Student: The target is catechol 2,3-dioxygenase from Bradyrhizobium, possibly just one domain of it: MLDDAPLTIGIDRVGLAVRDVALSRDFFCECLGWRTVEENQGYPAAFVSDGGGIVTLWQVEGLANCVPFNHRNNVGLRHLALKVANLGALEALHTRAAAWPGTVIELAPRRSSKGTKMRFMVREPGGTRIEFTCMAPAQ

The starting minibinder is: QSPFAQAFGSEPELDAFYEKVKNMSPEEQQEEYKKYASAGWRKARRLGFSLKLADALLKQFAEWFKKKISQ

Predicted complex (target, then binder):
Amino acid sequence: MLDDAPLTIGIDRVGLAVRDVALSRDFFCECLGWRTVEENQGYPAAFVSDGGGIVTLWQVEGLANCVPFNHRNNVGLRHLALKVANLGALEALHTRAAAWPGTVIELAPRRSSKGTKMRFMVREPGGTRIEFTCMAPAQ
Amino acid sequence: QSPFAQAFGSEPELDAFYEKVKNMSPEEQQEEYKKYASAGWRKARRLGFSLKLADALLKQFAEWFKKKISQ
Repeated sequence: MLDDAPLTIGIDRVGLAVRDVALSRDFFCECLGWRTVEENQGYPAAFVSDGGGIVTLWQVEGLANCVPFNHRNNVGLRHLALKVANLGALEALHTRAAAWPGTVIELAPRRSSKGTKMRFMVREPGGTRIEFTCMAPAQ
Repeated sequence: QSPFAQAFGSEPELDAFYEKVKNMSPEEQQEEYKKYASAGWRKARRLGFSLKLADALLKQFAEWFKKKISQ
């Protein structure tokens, strides 16, 4: 049954380089309701989780010289997409994110092009791009 | 005092906030909105209100603000 299964069994964690670890940690923990699972006192980093996966947040080493997140022109991450249970939860998160200092709504809640999902996009206070998505209700 | 007033302020406090921001640029208004709104949501949580109640109160404040700045 598992003979042809992939040798990997999921994403262990995703590392994000951010402009301000404390601001990003507060976004994930207070706005999204995640928990800190580990902190590195020797280097500015925070590890956060919603119970389903881990995001590691790392302070950029040279803030004055850092390259801004650019999902169109930088090789790397376009966004990190997070599952949300339903439309009600999605709308609640959108309301919180829209009210969150340092957060920019980059795509307001809308149905995906295939119509199966509802989603919105933010630039979180540390500068990375996060998508929230859930199953769309029937039209 | 209602849960909304406990978290986001009484009518005079809301009036004072509106007076502070009414002549700001739209960008400045949004920055002040975020400061006030997130503080209110955090206060609701510190007061022991459930996430559902805190979110509902935040939505109420967001709707109030939107209505005020569209006058």

Tutor: Every structure and outcome here is a computed prediction, untested by experiment.

Student: Is predicted binding worse or better with Tyr33→Lys/Lys34→Arg/Asp55→Leu in the binder?

Tutor: Far worse, with no reliable pose. In the starting design, Tyr33 on helix 3 rests on the target's Ala99, while Lys34 lies against its Ala99, Trp100 and Pro101 and hydrogen-bonds to its Thr103 backbone. Asp55, on helix 4, touches target Ala92 and forms a salt bridge with target Arg96. Leucine cannot supply that charge, though any of the swaps could be responsible.

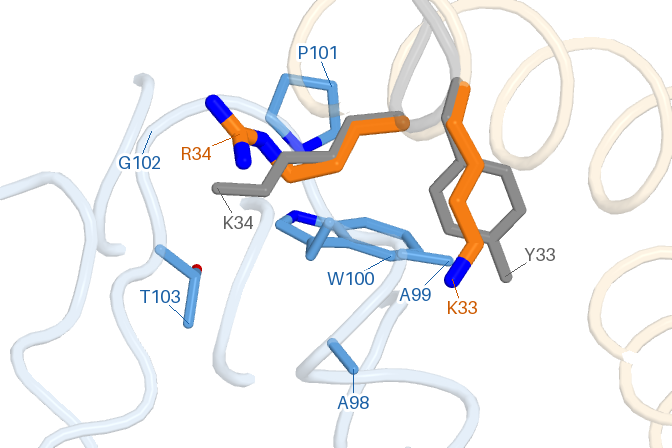
Lys34→Arg and Tyr33→Lys are overlaid on the earlier pose near target Ala98 to Thr103, with old side chains gray, new ones orange and target residues blue. Only one of the repeated predictions is pictured each time, with dashes for its possible hydrogen bonds; the text counts only contacts that most of the models share.

Student: Any predicted binding penalty from Lys34→Tyr/Ser38→Thr/Arg42→Lys?

Tutor: Yes, a large one, and the binder cannot be placed with confidence. In the starting design, Ser38 sits against the target's Trp100 and Pro101, and Arg42 lies on that tryptophan while pairing with target Glu30. Even conservative swaps change shape and reach, but their effects cannot be separated from the tyrosine's.

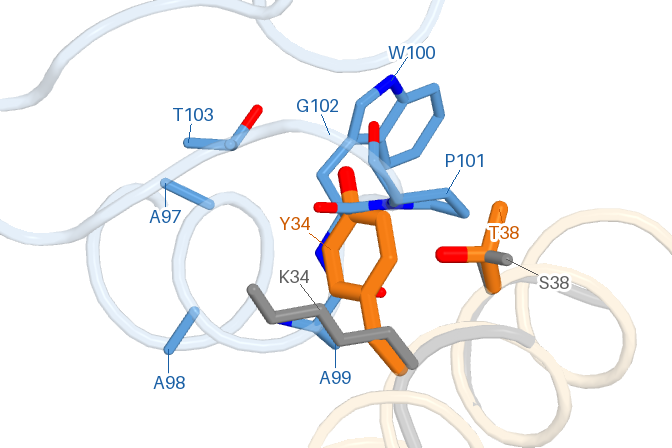
Lys34→Tyr and Ser38→Thr are overlaid on the earlier pose beside target Ala97 to Thr103.

Student: Tell me what Lys34→Asn/Ser38→Val/Arg42→Asn does to predicted affinity.

Tutor: Lowers it sharply, again leaving no trustworthy pose. The asparagines are shorter than the side chains they replace and uncharged, while valine adds a branch beside the target's Trp100 and Pro101. Together they may spoil the fit of helix 3 along that loop.

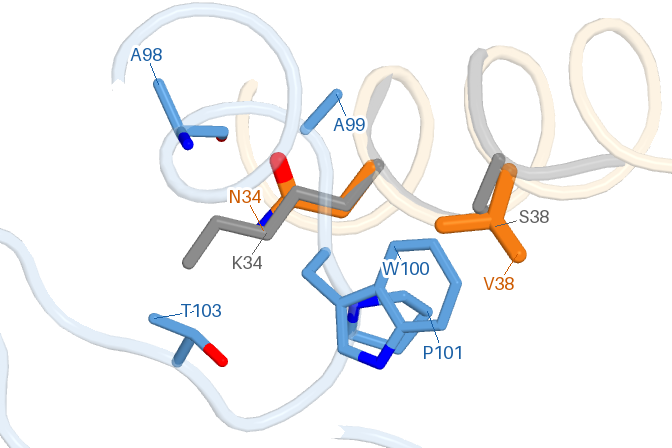
Lys34→Asn and Ser38→Val are overlaid on the earlier pose near target Ala99, Trp100 and Pro101.

Student: Does modelled binding get worse or better with Trp41→Phe?

Tutor: Far better, so this mutant becomes the running best. The tryptophan, on helix 3, lay against the target's Arg96 and Trp100. Phenylalanine keeps the Arg96 contact alone in this model, and the binder's Leu58 loses touch with target Ala99. The smaller ring may fit more comfortably, but the contacts do not explain the gain.

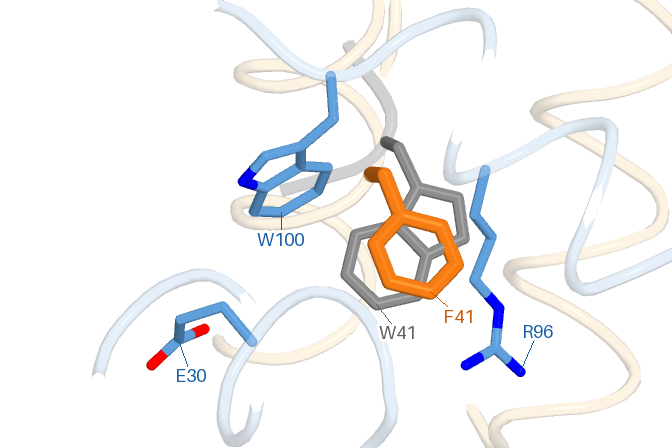
Trp41→Phe is shown with target Glu30, Arg96 and Trp100.

Student: Is any binding penalty expected from Lys34→Gln/Leu51→Thr/Ile69→Met?

Tutor: None; it's a predicted bonus, and all three swaps join Phe41 in the running best. Gln34 keeps lysine's packing and hydrogen-bonds to the target backbone at Ala98, Trp100 and Gly102 as well as Thr103. Its amide can both donate and accept hydrogen bonds, which suits an exposed loop backbone. Binder Leu58 also regains target Ala99. On helix 4, position 51 only grazes target Arg96 and position 69 makes no lasting contact, before or after. Glutamine is the likeliest contributor, though this mutant does not isolate it.

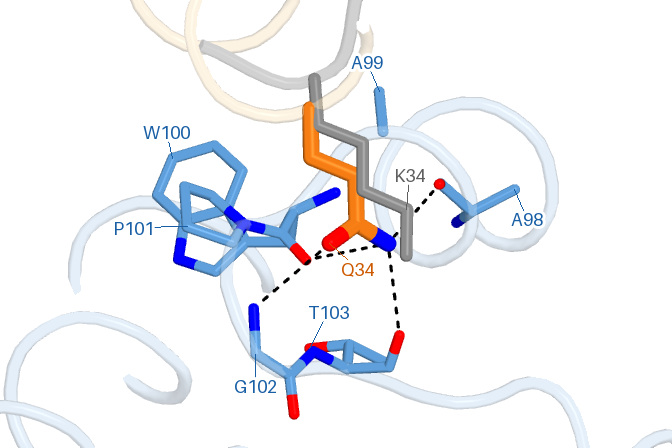
Lys34→Gln is shown with target Ala98 to Thr103.

Student: Tell me what Arg42→Trp does to computed affinity.

Tutor: Lowers it a great deal, and no dependable pose emerges. In the running best, Arg42 lies against the target's Trp100, without the earlier salt bridge to its Glu30. A rigid, neutral indole may be a poor substitute for a long, flexible cation beside an aromatic ring and an acid.

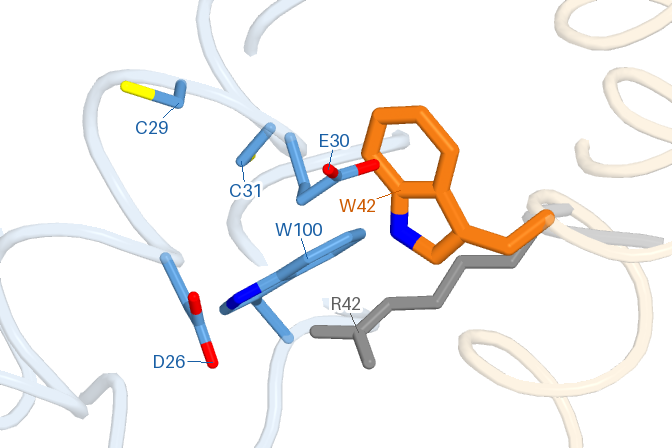
Arg42→Trp is overlaid on the earlier pose near target Asp26, Glu30 and Trp100.

Student: Worse or better predicted binding with Lys35→Arg/Ala37→Ser/Arg42→Gln?

Tutor: Much worse. Position 35 still just brushes the target's Pro101. Ala37 only skimmed target Ala99, whereas serine hydrogen-bonds to its backbone, and Gln42 keeps arginine's contact with target Trp100. Losing the charge at 42 may matter, but these contacts do not account for the drop. An added hydrogen bond is no guarantee of improvement.

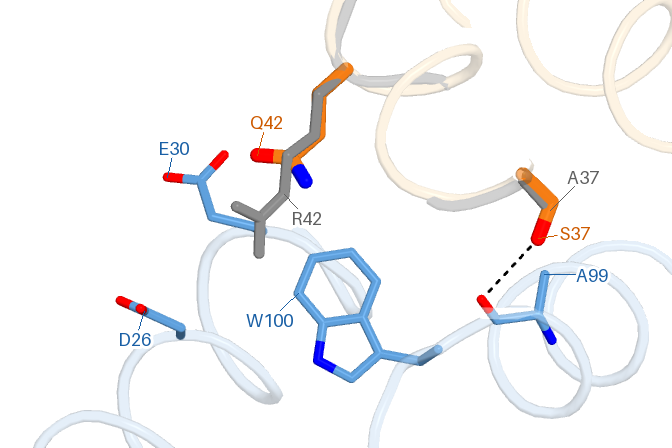
Arg42→Gln and Ala37→Ser are shown with target Asp26, Glu30, Ala99 and Trp100.

Student: Does Tyr33→Trp carry a predicted binding penalty?

Tutor: Yes, a clear one. The larger ring reaches the target's Ala98 as well as its Ala99. Elsewhere, binder Arg42 recovers its salt bridge with target Glu30, while binder Asp55 loses contact with target Ala92. The extra bulk may shift how the helices sit, costing more than it gains.

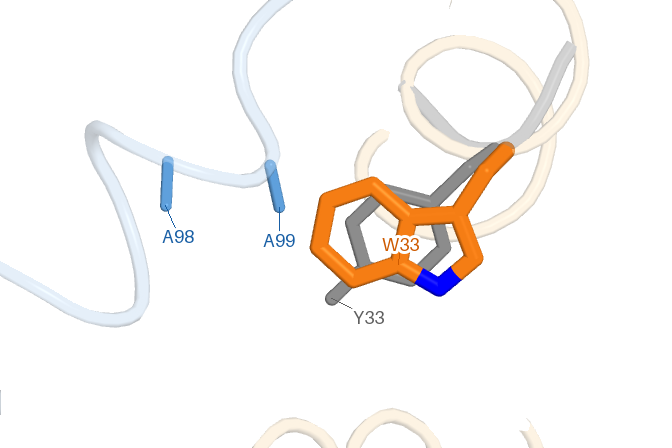
Tyr33→Trp is shown with target Ala98 and Ala99.

Student: Tell me what Gln34→Arg/Asp55→Met/Leu58→Met is expected to do to affinity.

Tutor: Lower it steeply, with no convincing pose. The mutant gives up the amide that bonds to the target loop and the acid that pairs with target Arg96. It also replaces Leu58, which nestles against the target's Thr95, Arg96 and Ala99. Both binding helices change, so the blame cannot be divided.

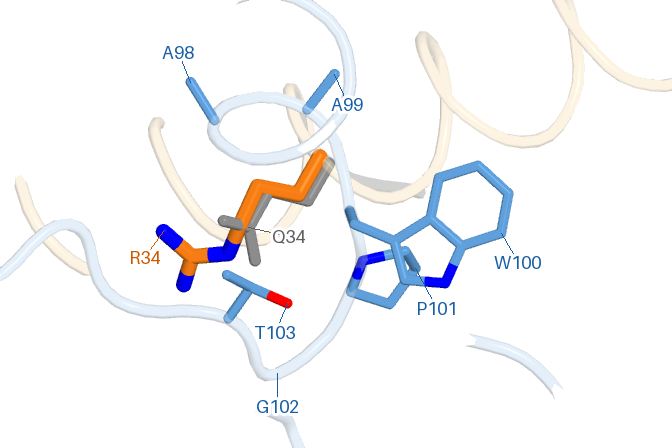
Gln34→Arg is overlaid on the earlier pose beside target Ala98 to Thr103.

Student: Is binding modelled as worse or better with Tyr33→Trp/Gln34→Thr/Asp55→Gly?

Tutor: Far worse, and the pose is uncertain. Trp33 was already unfavorable alone. Threonine is probably too short to reproduce glutamine's bonds to the target backbone, while glycine removes the partner for target Arg96 and tends to destabilize a helix.

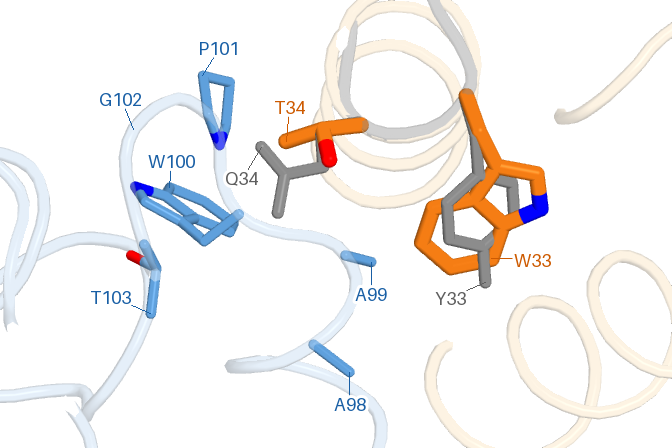
Gln34→Thr and Tyr33→Trp are overlaid on the earlier pose near target Ala98 to Thr103.

Student: Any computed binding penalty from Gln34→Asn?

Tutor: Yes, a heavy one. Asparagine still lies against the target's Ala99, Trp100 and Pro101, but all of glutamine's backbone hydrogen bonds disappear. Binder Leu58 also loses target Ala99, although binder Arg42 pairs with target Glu30 again. This is the same amide on a chain one methylene shorter, which suggests that reach is critical.

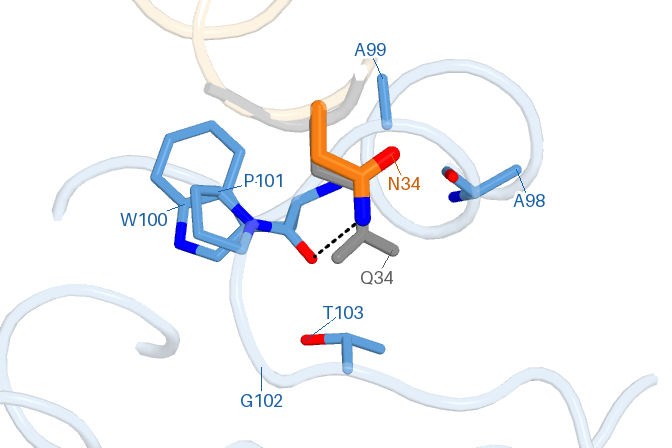
Gln34→Asn is shown with target Ala98 to Thr103.

Student: Tell me what Glu11→Asp does to modelled affinity.

Tutor: Leaves it essentially unchanged, so the running best keeps Glu11. This position is on helix 2, and neither acid makes a persistent contact with the target. Shortening a side chain seems to matter little here, where the charge is kept and there is no target partner to lose.

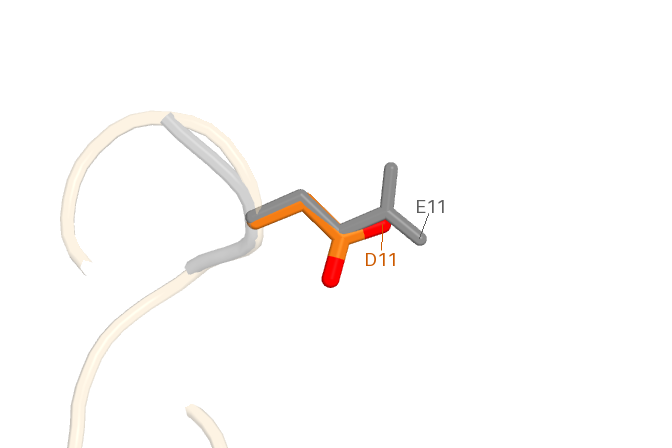
Glu11→Asp is shown, with no target residue near enough to draw.

Student: Is expected binding worse or better with Ala37→Lys/Thr51→Lys/Leu58→Phe?

Tutor: Far worse, without a credible pose. Ala37 and Thr51 lightly touch the target's Ala99 and Arg96, respectively. Lysine at 37 could crowd the interface, lysine at 51 could repel the arginine, and phenylalanine could overfill leucine's place on the target helix. None of these possibilities is tested separately.

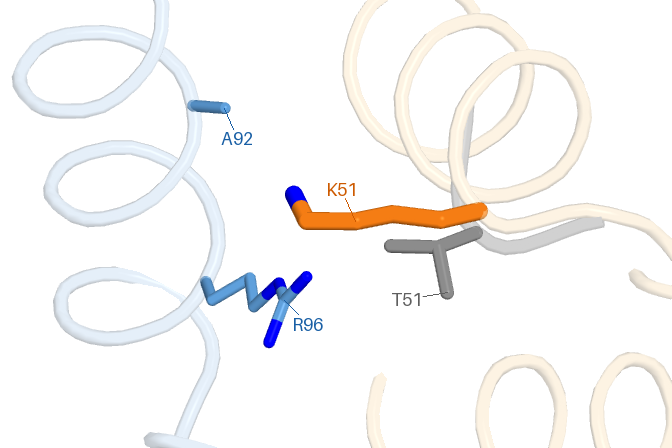
Thr51→Lys is overlaid on the earlier pose near target Ala92 and Arg96.

Student: Is there a predicted binding penalty for Gln34→Met?

Tutor: Yes, a severe one, with no reliable placement on the target. Methionine has roughly glutamine's length but lacks the amide that bonds to the target's loop backbone. Taken with the asparagine result, this suggests position 34 needs both the reach and the polar tip.

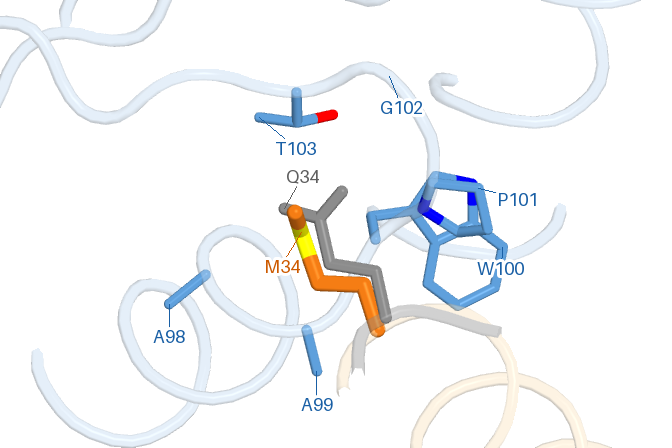
Gln34→Met is overlaid on the earlier pose beside target Ala98 to Thr103.

Student: Tell me what Phe41→Gly does to affinity in the predictions.

Tutor: Lowers it drastically, and the pose becomes unreliable. In the running best, Phe41 rests against both Arg96 and Trp100 of the target. Glycine removes that packing and may loosen helix 3. Since phenylalanine outperformed tryptophan, the site seems to favor a medium-sized ring over either a larger one or an empty space.

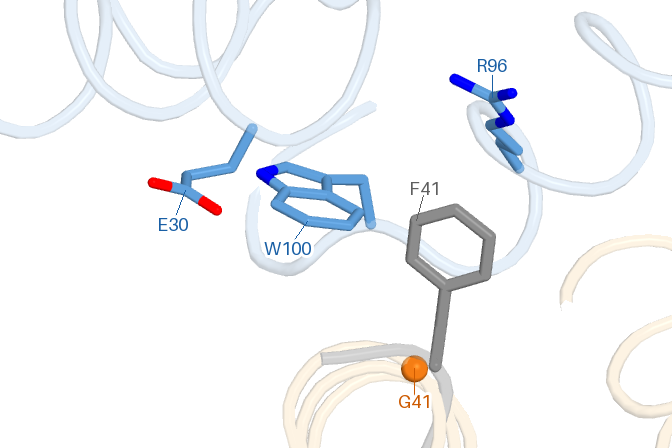
Phe41→Gly is overlaid on the earlier pose with target Glu30, Arg96 and Trp100.

Student: Does predicted binding come out worse or better with Lys35→Arg/Thr51→Phe/Leu58→Met?

Tutor: Much worse. Arg35 grazes the target's Pro101 as lysine did, and Met58 keeps leucine's partners. Phe51 now presses on target Gly33 and Arg96, where threonine hardly made contact. Meanwhile, binder Gln34 loses its hydrogen bonds to the target backbone at Gly102 and Thr103. Perhaps the new packing tilts the binder away from the loop, though no single swap can be blamed.

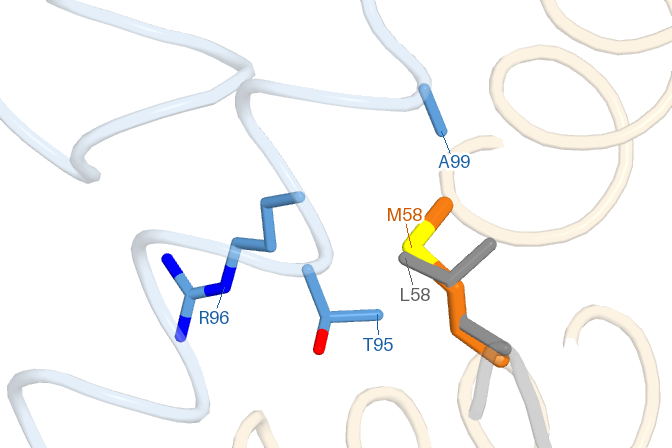
Leu58→Met is shown with target Thr95, Arg96 and Ala99.

Student: Which design is best overall?

Tutor: The one carrying Trp41→Phe and Lys34→Gln/Leu51→Thr/Ile69→Met. It is predicted to bind far better than the start, with a confidently modelled interface. Its sequence is: QSPFAQAFGSEPELDAFYEKVKNMSPEEQQEEYQKYASAGFRKARRLGFSTKLADALLKQFAEWFKKKMSQ

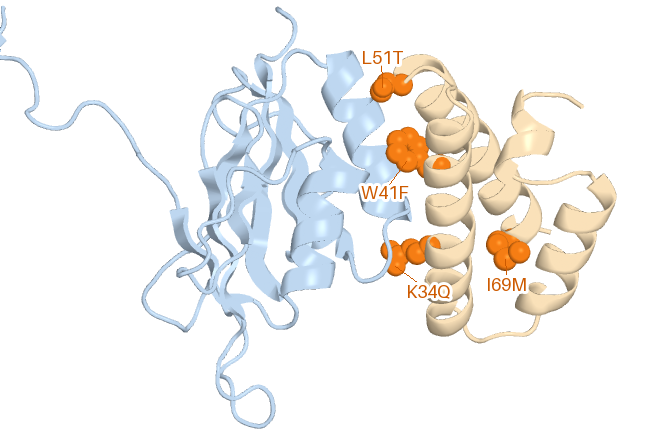
The final complex is shown with the target pale blue, the binder pale orange and the side chains that differ from the start as orange spheres.

Student: What does this target want from a binder?

Tutor: The predictions favor a close fit of binder helices 3 and 4 against the target's helix from Ala92 to Ala99 and the loop that follows. The clearest preferences are glutamine at binder position 34, long and polar enough to hydrogen-bond to that loop's backbone, and phenylalanine at 41, against target Arg96 and Trp100. Tyrosine at 33, on target Ala99, and arginine at 42, on target Trp100, each fare better than tryptophan.

The favored design also keeps a small Ser38 beside target Trp100 and Pro101, an acidic Asp55 paired with target Arg96, and a hydrophobic Leu58 against the target helix. These were changed only in combination, so their individual roles are less certain.

The predictions argue against shortening Gln34 or removing its amide, emptying position 41, and putting tryptophan at 33, 41 or 42. Extra contacts elsewhere are not worth chasing if they cost Gln34 its hold on the target backbone.